# Design review: an antibody Fv against a Mesorhizobium colicin immunity domain

The surface covered by this Fv was formed mainly by two helical stretches and the loop between them, on a colicin immunity domain-containing protein from an unclassified Mesorhizobium. It combined a patch of aliphatic side chains with a border of acidic and basic ones.

Target sequence: EAQSQAVRICLDDRKTGRRTMSSVSGEYRALVETFLAREIDAPKLVEIYLKKFKDETRAIPEQEFKVIDEIFADIDSYTSDISLIRENPRFYVDEAQLRVKVAEALDRLP

Starting Fv: VH: QVQLQESGPGLVKPSQTLSLTCSFSGFSRSASDVTIGWIRQPSGKGLEWLAHIPDPERKFYNPSLKSRLTISKDTSKNQVSLKITSVTAADTAVYFCARLNLEQLSFDSWGQGTLVTVSS VL: DIQMTQSTSSLSASVGDRVTITCRASQSIYSTLNWYQQKPGKAVKLLIYWASKLQSGVPSRFSGSGSGTDYTLTISSLQQEDFATYFCQQSDGGTRTFGQGTKLEIK

Predicted starting complex, target first:
């Protein structure tokens, strides 16, 4: 759950190296990269990423976690329903918008 | 349980097109949700990824071989096919099909392989 | 264009030994590293994914570690059935690249 993840982040913050991405964050980056390379579509990214994040118990450096959590929120706002997007563009994104958002977020990982 | 089986010609002459088929079954997902890849191994050498195909519309190739490769997927038959054009002796190898698990980014189930020899 | 190097092509060892096999990537692959076992006459078997996670059904004597560019597979107490060829493989981005393999032989 979010509370338990936040506690692990605080404990790990003291170990973070500036120029080295943690192996945990590398796994999330790799999954998003498969989506950006079009190996998987948005529904598949939703299935895999959300499950991975919800099941995550390992410590993640705080700055990396902020990015991973942002990507989680972006993925969670994905819908294939064009009318929802048209009527609620602040809350929903389509696959093209999702692709832009997650690519921009990945650039912020070390 | 999970099964993957390669089918191929055994012997192919240089400059011809090599055609391979992978039949798969036993996965708990529909055929459209099963990603199949092809990997080859020349005798006494290492493994080389050739291509994979998540669905009929999305095809991924090893860049060094892309101009000679065509992969296709027939979800109604649970089959994936690979063609390699203009073969030479360098294409002699055991050809494997395998399931690419997109959650793990790994080939988690492999066929036994089929030998293809390119010889005049 | 990520190249995977297994600098040792063969190793000799005895039943009961601890064995370590290494794999180096030409650039950081962020733990997108798999290990496979190949025996003649048998299907290739996945052992480790995400550098350190044990595949279901694989004995706990197998373990993986590493980060960045340097990765290892360890067999803590070698068994007779472990004599095989071992390949590492990276999955960063849309390409898949294997190491050349390390053959583990009976001493």
């Amino acid at each position: 759950e979010a509370q338990s993840q936040a506690v692990r982040i605080c404990l790990d913050d003291r170990k973070t190296g500036r120029r080295t991405m943690s192996s945990v964050s590398g796994e999330y980056r790799a999954l998003v990269e498969t989506f950006l390379a079009r190996e998987i579509d948005a529904p598949k990214l939703v299935e895999i990423y959300l499950k991975k994040f919800k099941d995550e118990t390992r410590a993640i450096p705080e700055q990396e976690f902020k990015v991973i959590d942002e990507i989680f929120a972006d993925i969670d706002s994905y819908t294939s329903d064009i009318s929802l997007i048209r009527e609620n563009p602040r809350f929903y994104v389509d696959e093209a918008q999702l692709r832009v958002k997650v690519a921009e977020a990945l650039d912020r990982l070390p | 349980q999970v099964q993957l089986q390669e089918s191929g010609p055994g012997l192919v002459k240089p400059s011809q097109t090599l055609s391979l088929t992978c039949s798969f079954s036993g996965f708990s997902r529909s055929a459209s949700d099963v990603t199949i890849g092809w990997i080859r191994q020349p005798s006494g050498k290492g493994l080389e990824w050739l291509a994979h195909i998540p669905d009929p519309e999305r095809k991924f190739y090893n860049p060094s071989l892309k101009s000679r490769l065509t992969i296709s997927k027939d979800t109604s038959k649970n089959q994936v096919s690979l063609k390699i054009t203009s073969v030479t002796a360098a294409d002699t190898a055991v050809y494997f099909c395998a399931r690419l698990n997109l959650e793990q980014l790994s080939f988690d189930s492999w066929g036994q392989g089929t030998l293809v020899t390119v010889s005049s | 264009d990520i190249q995977m190097t297994q600098s040792t092509s063969s190793l000799s060892a005895s039943v009961g030994d601890r064995v370590t096999i290494t794999c180096r990537a030409s650039q950081s692959i962020y733990s997108t590293l798999n290990w496979y076992q190949q025996k003649p006459g048998k299907a290739v078997k996945l052992l480790i994914y995400w550098a350190s996670k044990l595949q279901s059904g694989v004995p706990s004597r197998f373990s993986g570690s590493g980060s960045g560019t340097d990765y290892t597979l360890t067999i803590s107490s070698l068994q007779q059935e472990d004599f095989a060829t071992y390949f590492c493989q990276q999955s960063d981005g849309g390409t898949r690249t294997f190491g050349q393999g390390t053959k583990l032989e009976i001493k």

Binder residues carry the prefix H: for the heavy chain or L: for the light chain, and residues without a prefix belong to the target. Numbering runs sequentially along each chain and follows no antibody scheme. All structures and binding outcomes came from computed models of the complex, and none was measured.

In the starting model, CDR-H3 lay across A30, T34, I40 and I48, while the light chain covered the stretch from M21 to L31. Both chains converged on E39 in the connecting loop, and CDR-H1 paired with K44 and E47. Each round was built on, and compared with, the best design so far, called the reference.

## CDR-H3 and the light-chain aromatics

Round 1 tested H:L102E, and the computed result was far weaker binding. In the reference, this CDR-H3 leucine rested on I40, whereas the variant could not be placed reliably on the target. Pressing a carboxylate against an isoleucine probably cost hydration without offering anything in return. The starting design remained the reference.

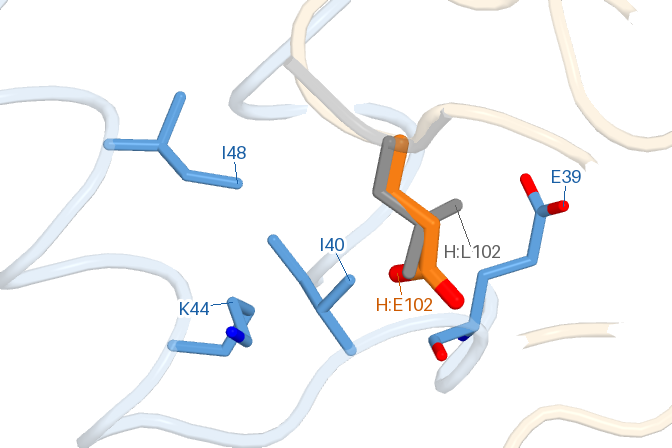
H:L102E is laid onto the reference pose, with the old side chain in gray, the new one in orange and target residues E39, I40, K44 and I48 in blue. Dashes in these pictures mark polar contacts in a single prediction; the text counts only contacts that most of the models share.

With H:E103Q in round 2, predicted binding suffered badly. The glutamate had packed against I48, and the glutamine variant gave no trustworthy complex. Because glutamine keeps nearly the same shape, the loss pointed to the negative charge, which may have suited a helix bearing K44 and K51.

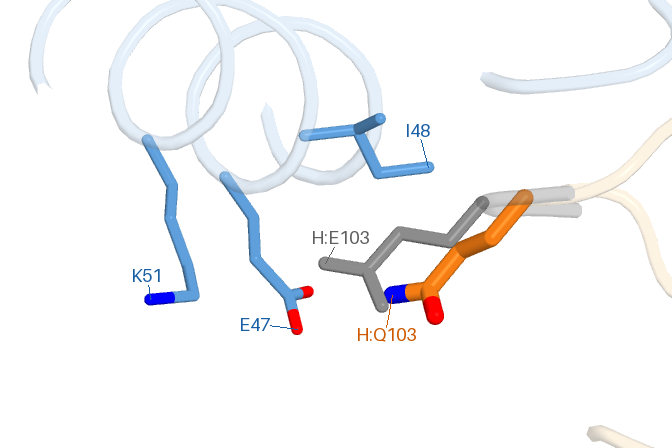
H:E103Q is shown with target residues E47, I48 and K51.

Incorporating H:E103L in round 3 was predicted to reduce affinity sharply. Leucine might have seemed a natural partner for I48, but the modelled binding mode became uncertain. Hydrophobic contact alone apparently could not replace what the glutamate supplied.

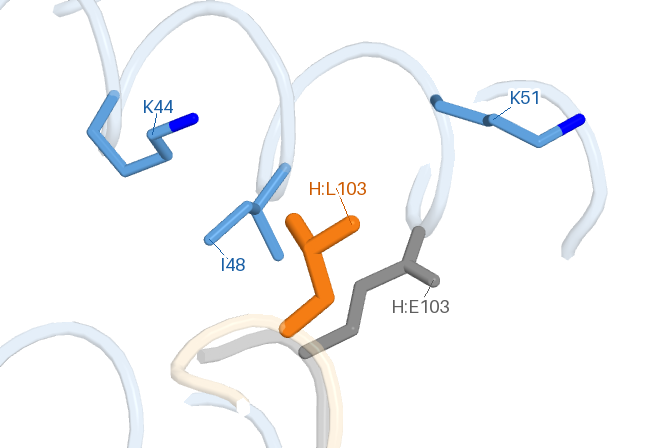
H:E103L is shown beside target residues K44, I48 and K51.

For the round 4 variant, combining L:Y30Q and L:W50E, modelled binding deteriorated greatly. L:Y30 in CDR-L1 had lain against M21 and R29, and L:W50 in CDR-L2 had covered E27, A30 and L31. With both rings replaced by polar side chains, no dependable pose emerged. Lost aromatic packing was a likely cause, though the two mutations could not be judged separately.

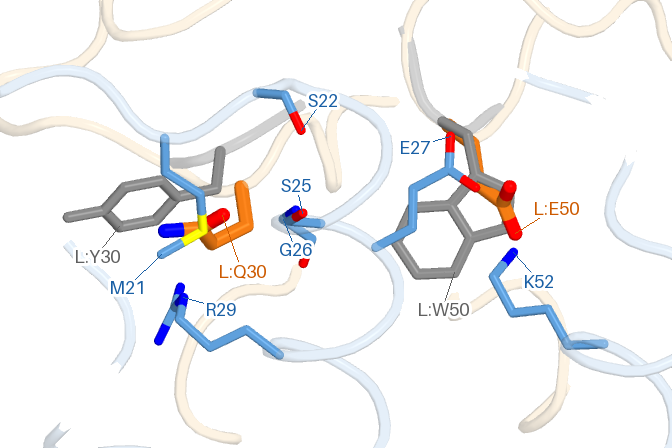
L:Y30Q and L:W50E are laid onto the reference pose, with target residues including M21, G26, E27, R29 and K52.

Weaker binding was computed for H:E103D in round 5. Where glutamate had packed on I48, the shorter aspartate only grazed L31 and I48. The penalty was milder than for glutamine or leucine, suggesting that charge mattered most here and that reach mattered too. The reference kept H:E103.

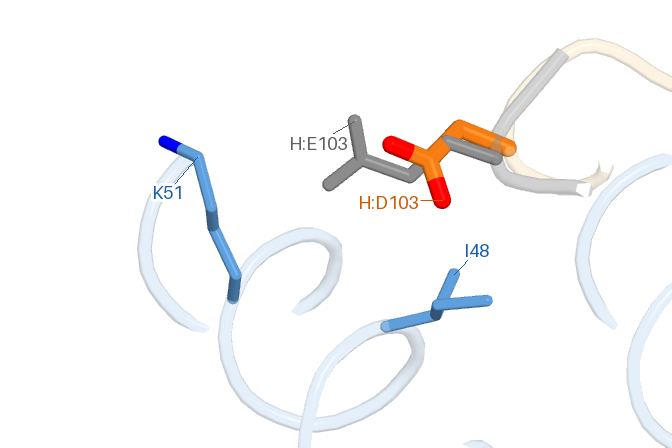
H:E103D is shown with target residues I48 and K51.

## Around the helix bearing E27 and A30

In the case of L:S31D, in round 6, predicted binding suffered heavily. The CDR-L1 serine had sat against S23, and the variant had no reliable placement. Its contacts therefore offered no explanation, although a new acid may have been unwelcome near E27.

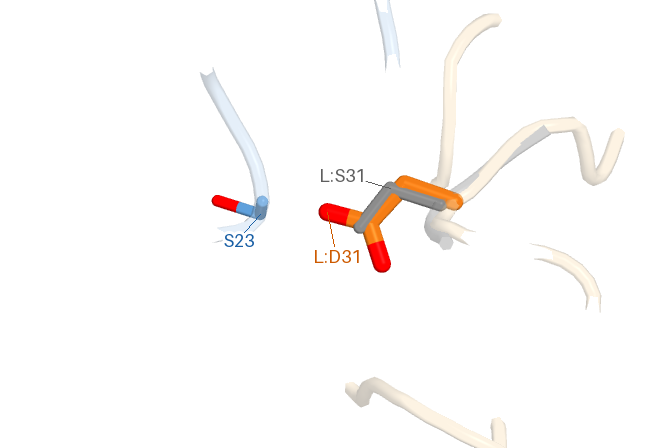
L:S31D is shown next to target residue S23.

Introducing L:W50K in round 7 was expected to cut affinity severely. The indole had spread over E27, A30 and L31, and with lysine the complex was no longer well defined. Any attraction to E27 seemed unable to make up for a broad, flat packing surface, a reading consistent with round 4.

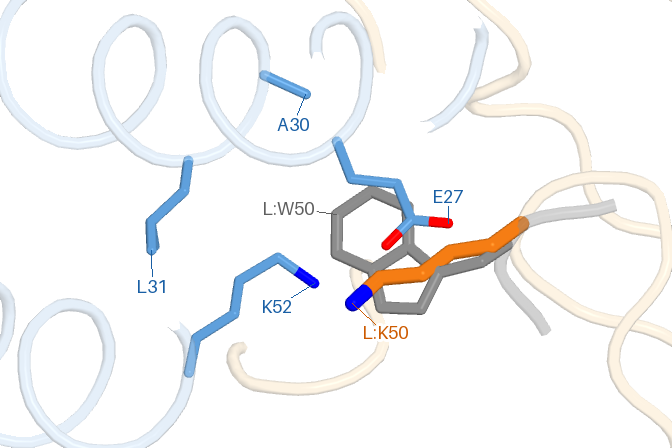
L:W50K is shown with target residues E27, A30, L31 and K52.

For the L:Y30R variant of round 8, binding deteriorated in the prediction. Arginine still packed against M21 and R29, as tyrosine had, but it put a positive charge beside R29, and the salt bridge from L:D92 to R29 disappeared. Repulsion and the lost pairing plausibly outweighed the retained packing.

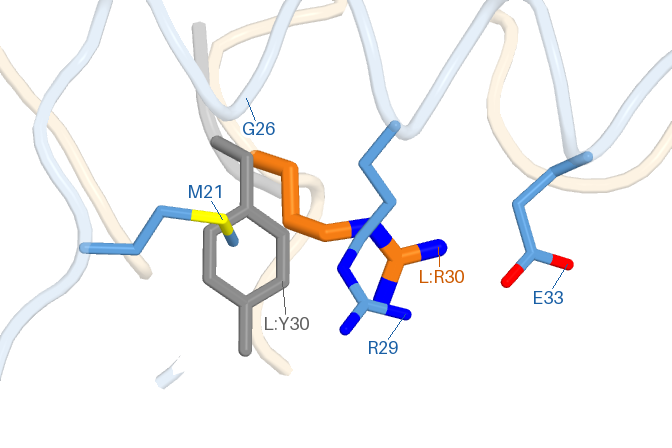
L:Y30R is shown with target residues M21, G26, R29 and E33.

Round 9 paired H:L100S with L:K53R, and computed binding was essentially unaltered. H:L100 had only brushed E39, and the serine made no consistent contact. In CDR-L2, arginine preserved the lysine's salt bridge to E27 and remained near the target's like-charged R58. A marginal contact and a conservative exchange appeared to matter little, and neither mutation was carried forward.

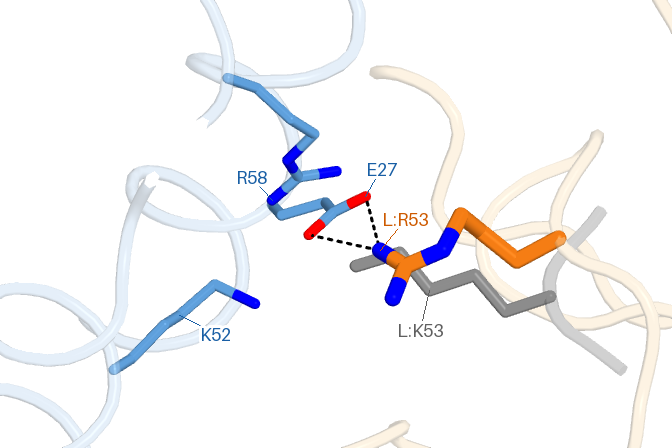
L:K53R is shown with target residues E27, K52 and R58.

As for H:L105Y in round 10, modelled binding suffered a large loss. This CDR-H3 leucine had fitted against A30 and T34, while the tyrosine variant found no convincing pose. The longer, rigid side chain may have lacked room against the helix.

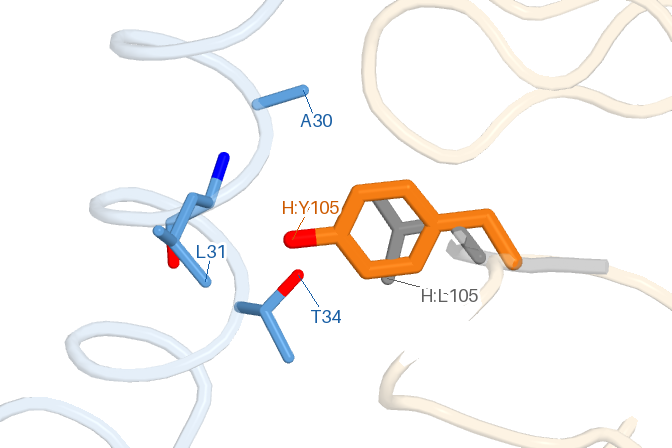
H:L105Y is shown against target residues A30, L31 and T34.

Incorporating L:T32M and L:K53Y together in round 11 was predicted to reduce affinity. Methionine kept the threonine's contact with A30 and also reached E27. Tyrosine replaced the E27 salt bridge with packing on that residue and hydrogen bonds to E27 and the target's R58. Elsewhere, L:W50 traded contact with A30 for K52, L:D92 came close to the acidic E33, and the salt bridges from H:R29 to E47 and from H:D33 to K44 were lost. The local gains seemed to come with a shift of the whole Fv, which could not be assigned to either mutation alone.

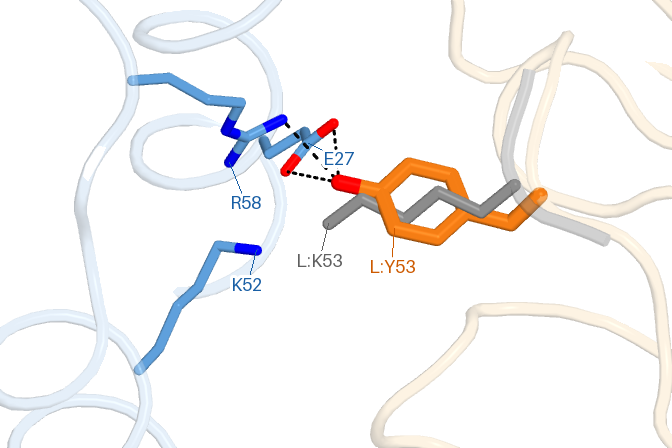
L:K53Y is shown with target residues E27, K52 and R58.

## CDR-H1 and CDR-H2

For H:D33W in round 12, the computation gave about the same binding. The CDR-H1 aspartate's salt bridge to K44 gave way to tryptophan packing on K44, E47 and I48, while L:T32 lost its contact with A30. The added surface appeared roughly to offset the losses, and the starting design was still the reference.

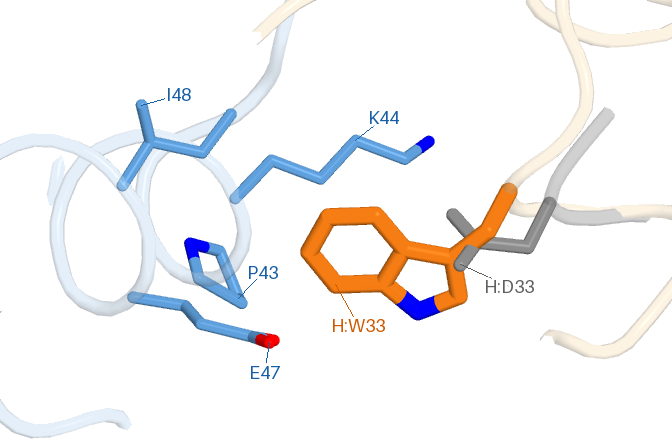
H:D33W is shown with target residues P43, K44, E47 and I48.

With H:H52N in round 13, predicted binding improved greatly. Histidine and asparagine both hydrogen-bonded to E39 from this CDR-H2 position, so the direct contact did not explain the gain. However, H:F60 now packed on A37 and H:L102 on K44. The smaller amide may have kept the hydrogen bond while letting its neighbours settle closer. This variant became the reference.

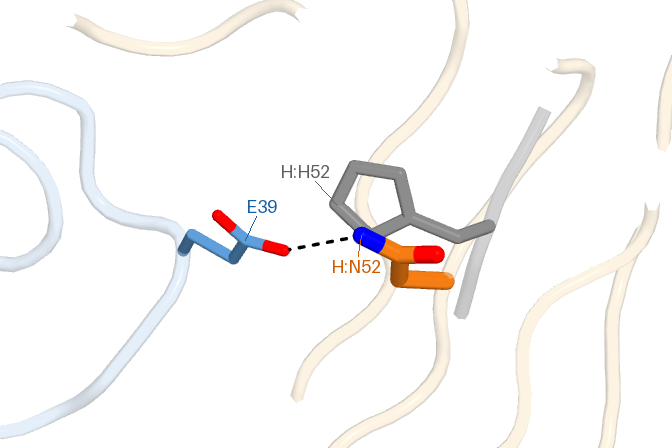
H:H52N is shown with target residue E39.

## CDR-L1, CDR-L3 and the adjoining CDR-H3

Adding L:Y30G in round 14 was expected to lower affinity. In place of the tyrosine's packing, glycine made only glancing contact with M21, S23, G26 and E27, and H:E103 ended up near the like-charged E47. Together with round 8, this suggested a preference for a large, uncharged side chain, and the tyrosine stayed.

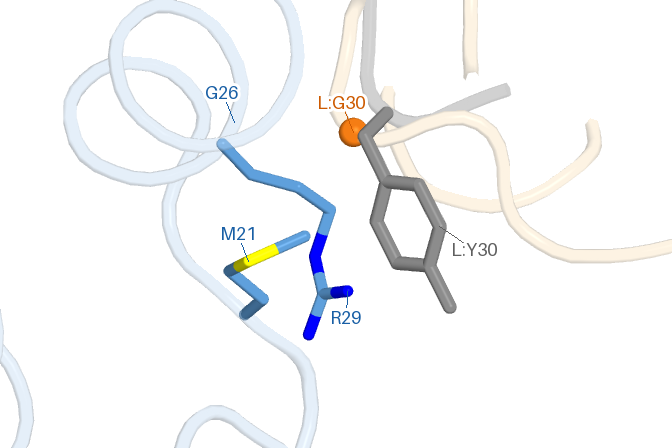
L:Y30G is shown with target residues M21, G26 and R29.

For the round 15 variant, carrying H:L102I and L:G93N, modelled binding deteriorated. Isoleucine retained the leucine's contacts with I40 and I48 but not with K44. In CDR-L3, glycine had skimmed E33 and T34, and asparagine skimmed only E33. H:E103 again approached E47. Beta branching may have fitted less well, but the pair left the cause unresolved, and both were dropped.

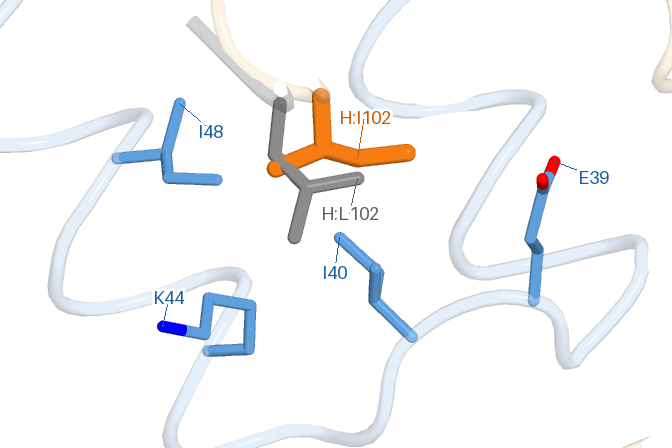
H:L102I is shown with target residues E39, I40, K44 and I48.

Round 16 tested L:D92R, for which tighter binding was computed. The charge reversal in CDR-L3 exchanged a salt bridge with R29 for one with E33, at the price of standing near the positive R29. L:Y30 gained packing on G26 and L:W50 on L31, whereas H:F60 lost A37, H:L105 lost T34 and H:E103 moved near E47. The new pairing and added light-chain packing seemed to outweigh those costs. L:D92R joined H:H52N in the reference.

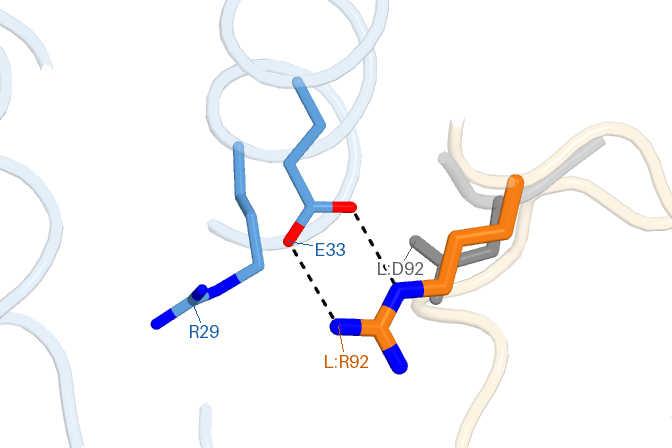
L:D92R is shown with target residues R29 and E33.

When L:S31N and L:G94L were combined in round 17, predicted binding improved. The serine had made only faint contact with S23 in the reference, while asparagine packed against E27 and hydrogen-bonded to it. The glycine had scarcely reached T34 and E39, while leucine lay on A37 and E39. H:E103 also left E47 and formed a salt bridge with K51, although H:P54 lost its packing on E39 and H:L102 on K44. Either mutation, or both, could have produced the gain, and both were kept.

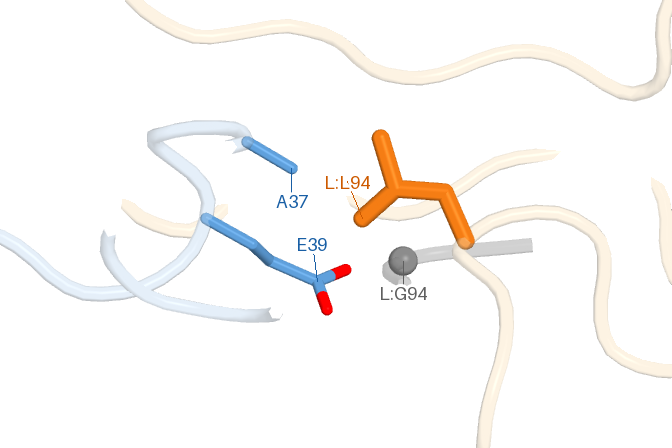
L:G94L is shown with target residues A37 and E39.

## The interface as a whole

The best design overall was the round 17 variant, carrying H:H52N, L:S31N, L:D92R and L:G94L. Its predicted binding was far better than that of the starting Fv, and its interface was modelled with confidence.

Final Fv: VH: QVQLQESGPGLVKPSQTLSLTCSFSGFSRSASDVTIGWIRQPSGKGLEWLANIPDPERKFYNPSLKSRLTISKDTSKNQVSLKITSVTAADTAVYFCARLNLEQLSFDSWGQGTLVTVSS VL: DIQMTQSTSSLSASVGDRVTITCRASQSIYNTLNWYQQKPGKAVKLLIYWASKLQSGVPSRFSGSGSGTDYTLTISSLQQEDFATYFCQQSRGLTRTFGQGTKLEIK

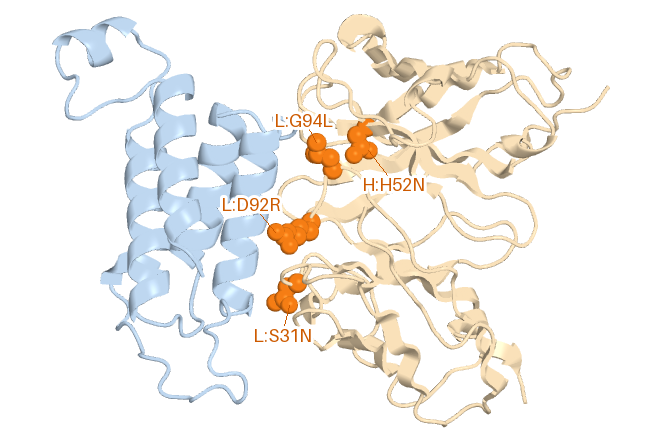
The whole final complex is shown with the target in pale blue, the binder in pale orange and the side chains that differ from the start as orange spheres.

The predictions favored a hydrophobic centre with closely fitted side chains: H:L102 on I40, H:L105 on L31, and L:W50 over E27 and L31. Beside it, they favored the aromatic L:Y30 against M21, G26 and R29, and a full-length acid at H:103, able to pack on I48 and reach K51.

At the target's loop, they favored polar partners for E39, namely a compact amide at H:52 and the positive L:R96. H:R58 held the loop backbone and paired with D41, and H:F60 covered R38 and E39, though neither they nor L:R96 were varied. Arginine at L:92, paired with E33, was preferred to aspartate, and asparagine at L:31 with leucine at L:94 was favored as a pair. There was more latitude at H:33, which accepted aspartate or tryptophan, and in the joint change to serine at H:100 and arginine at L:53.

The predictions argued against an acid at H:102 or L:31, a charged replacement for L:W50, a neutral or shortened side chain at H:103, tyrosine at H:105, and arginine or glycine at L:30. They also disfavored L:T32M with L:K53Y, and H:L102I with L:G93N, although those mutations were judged only as pairs.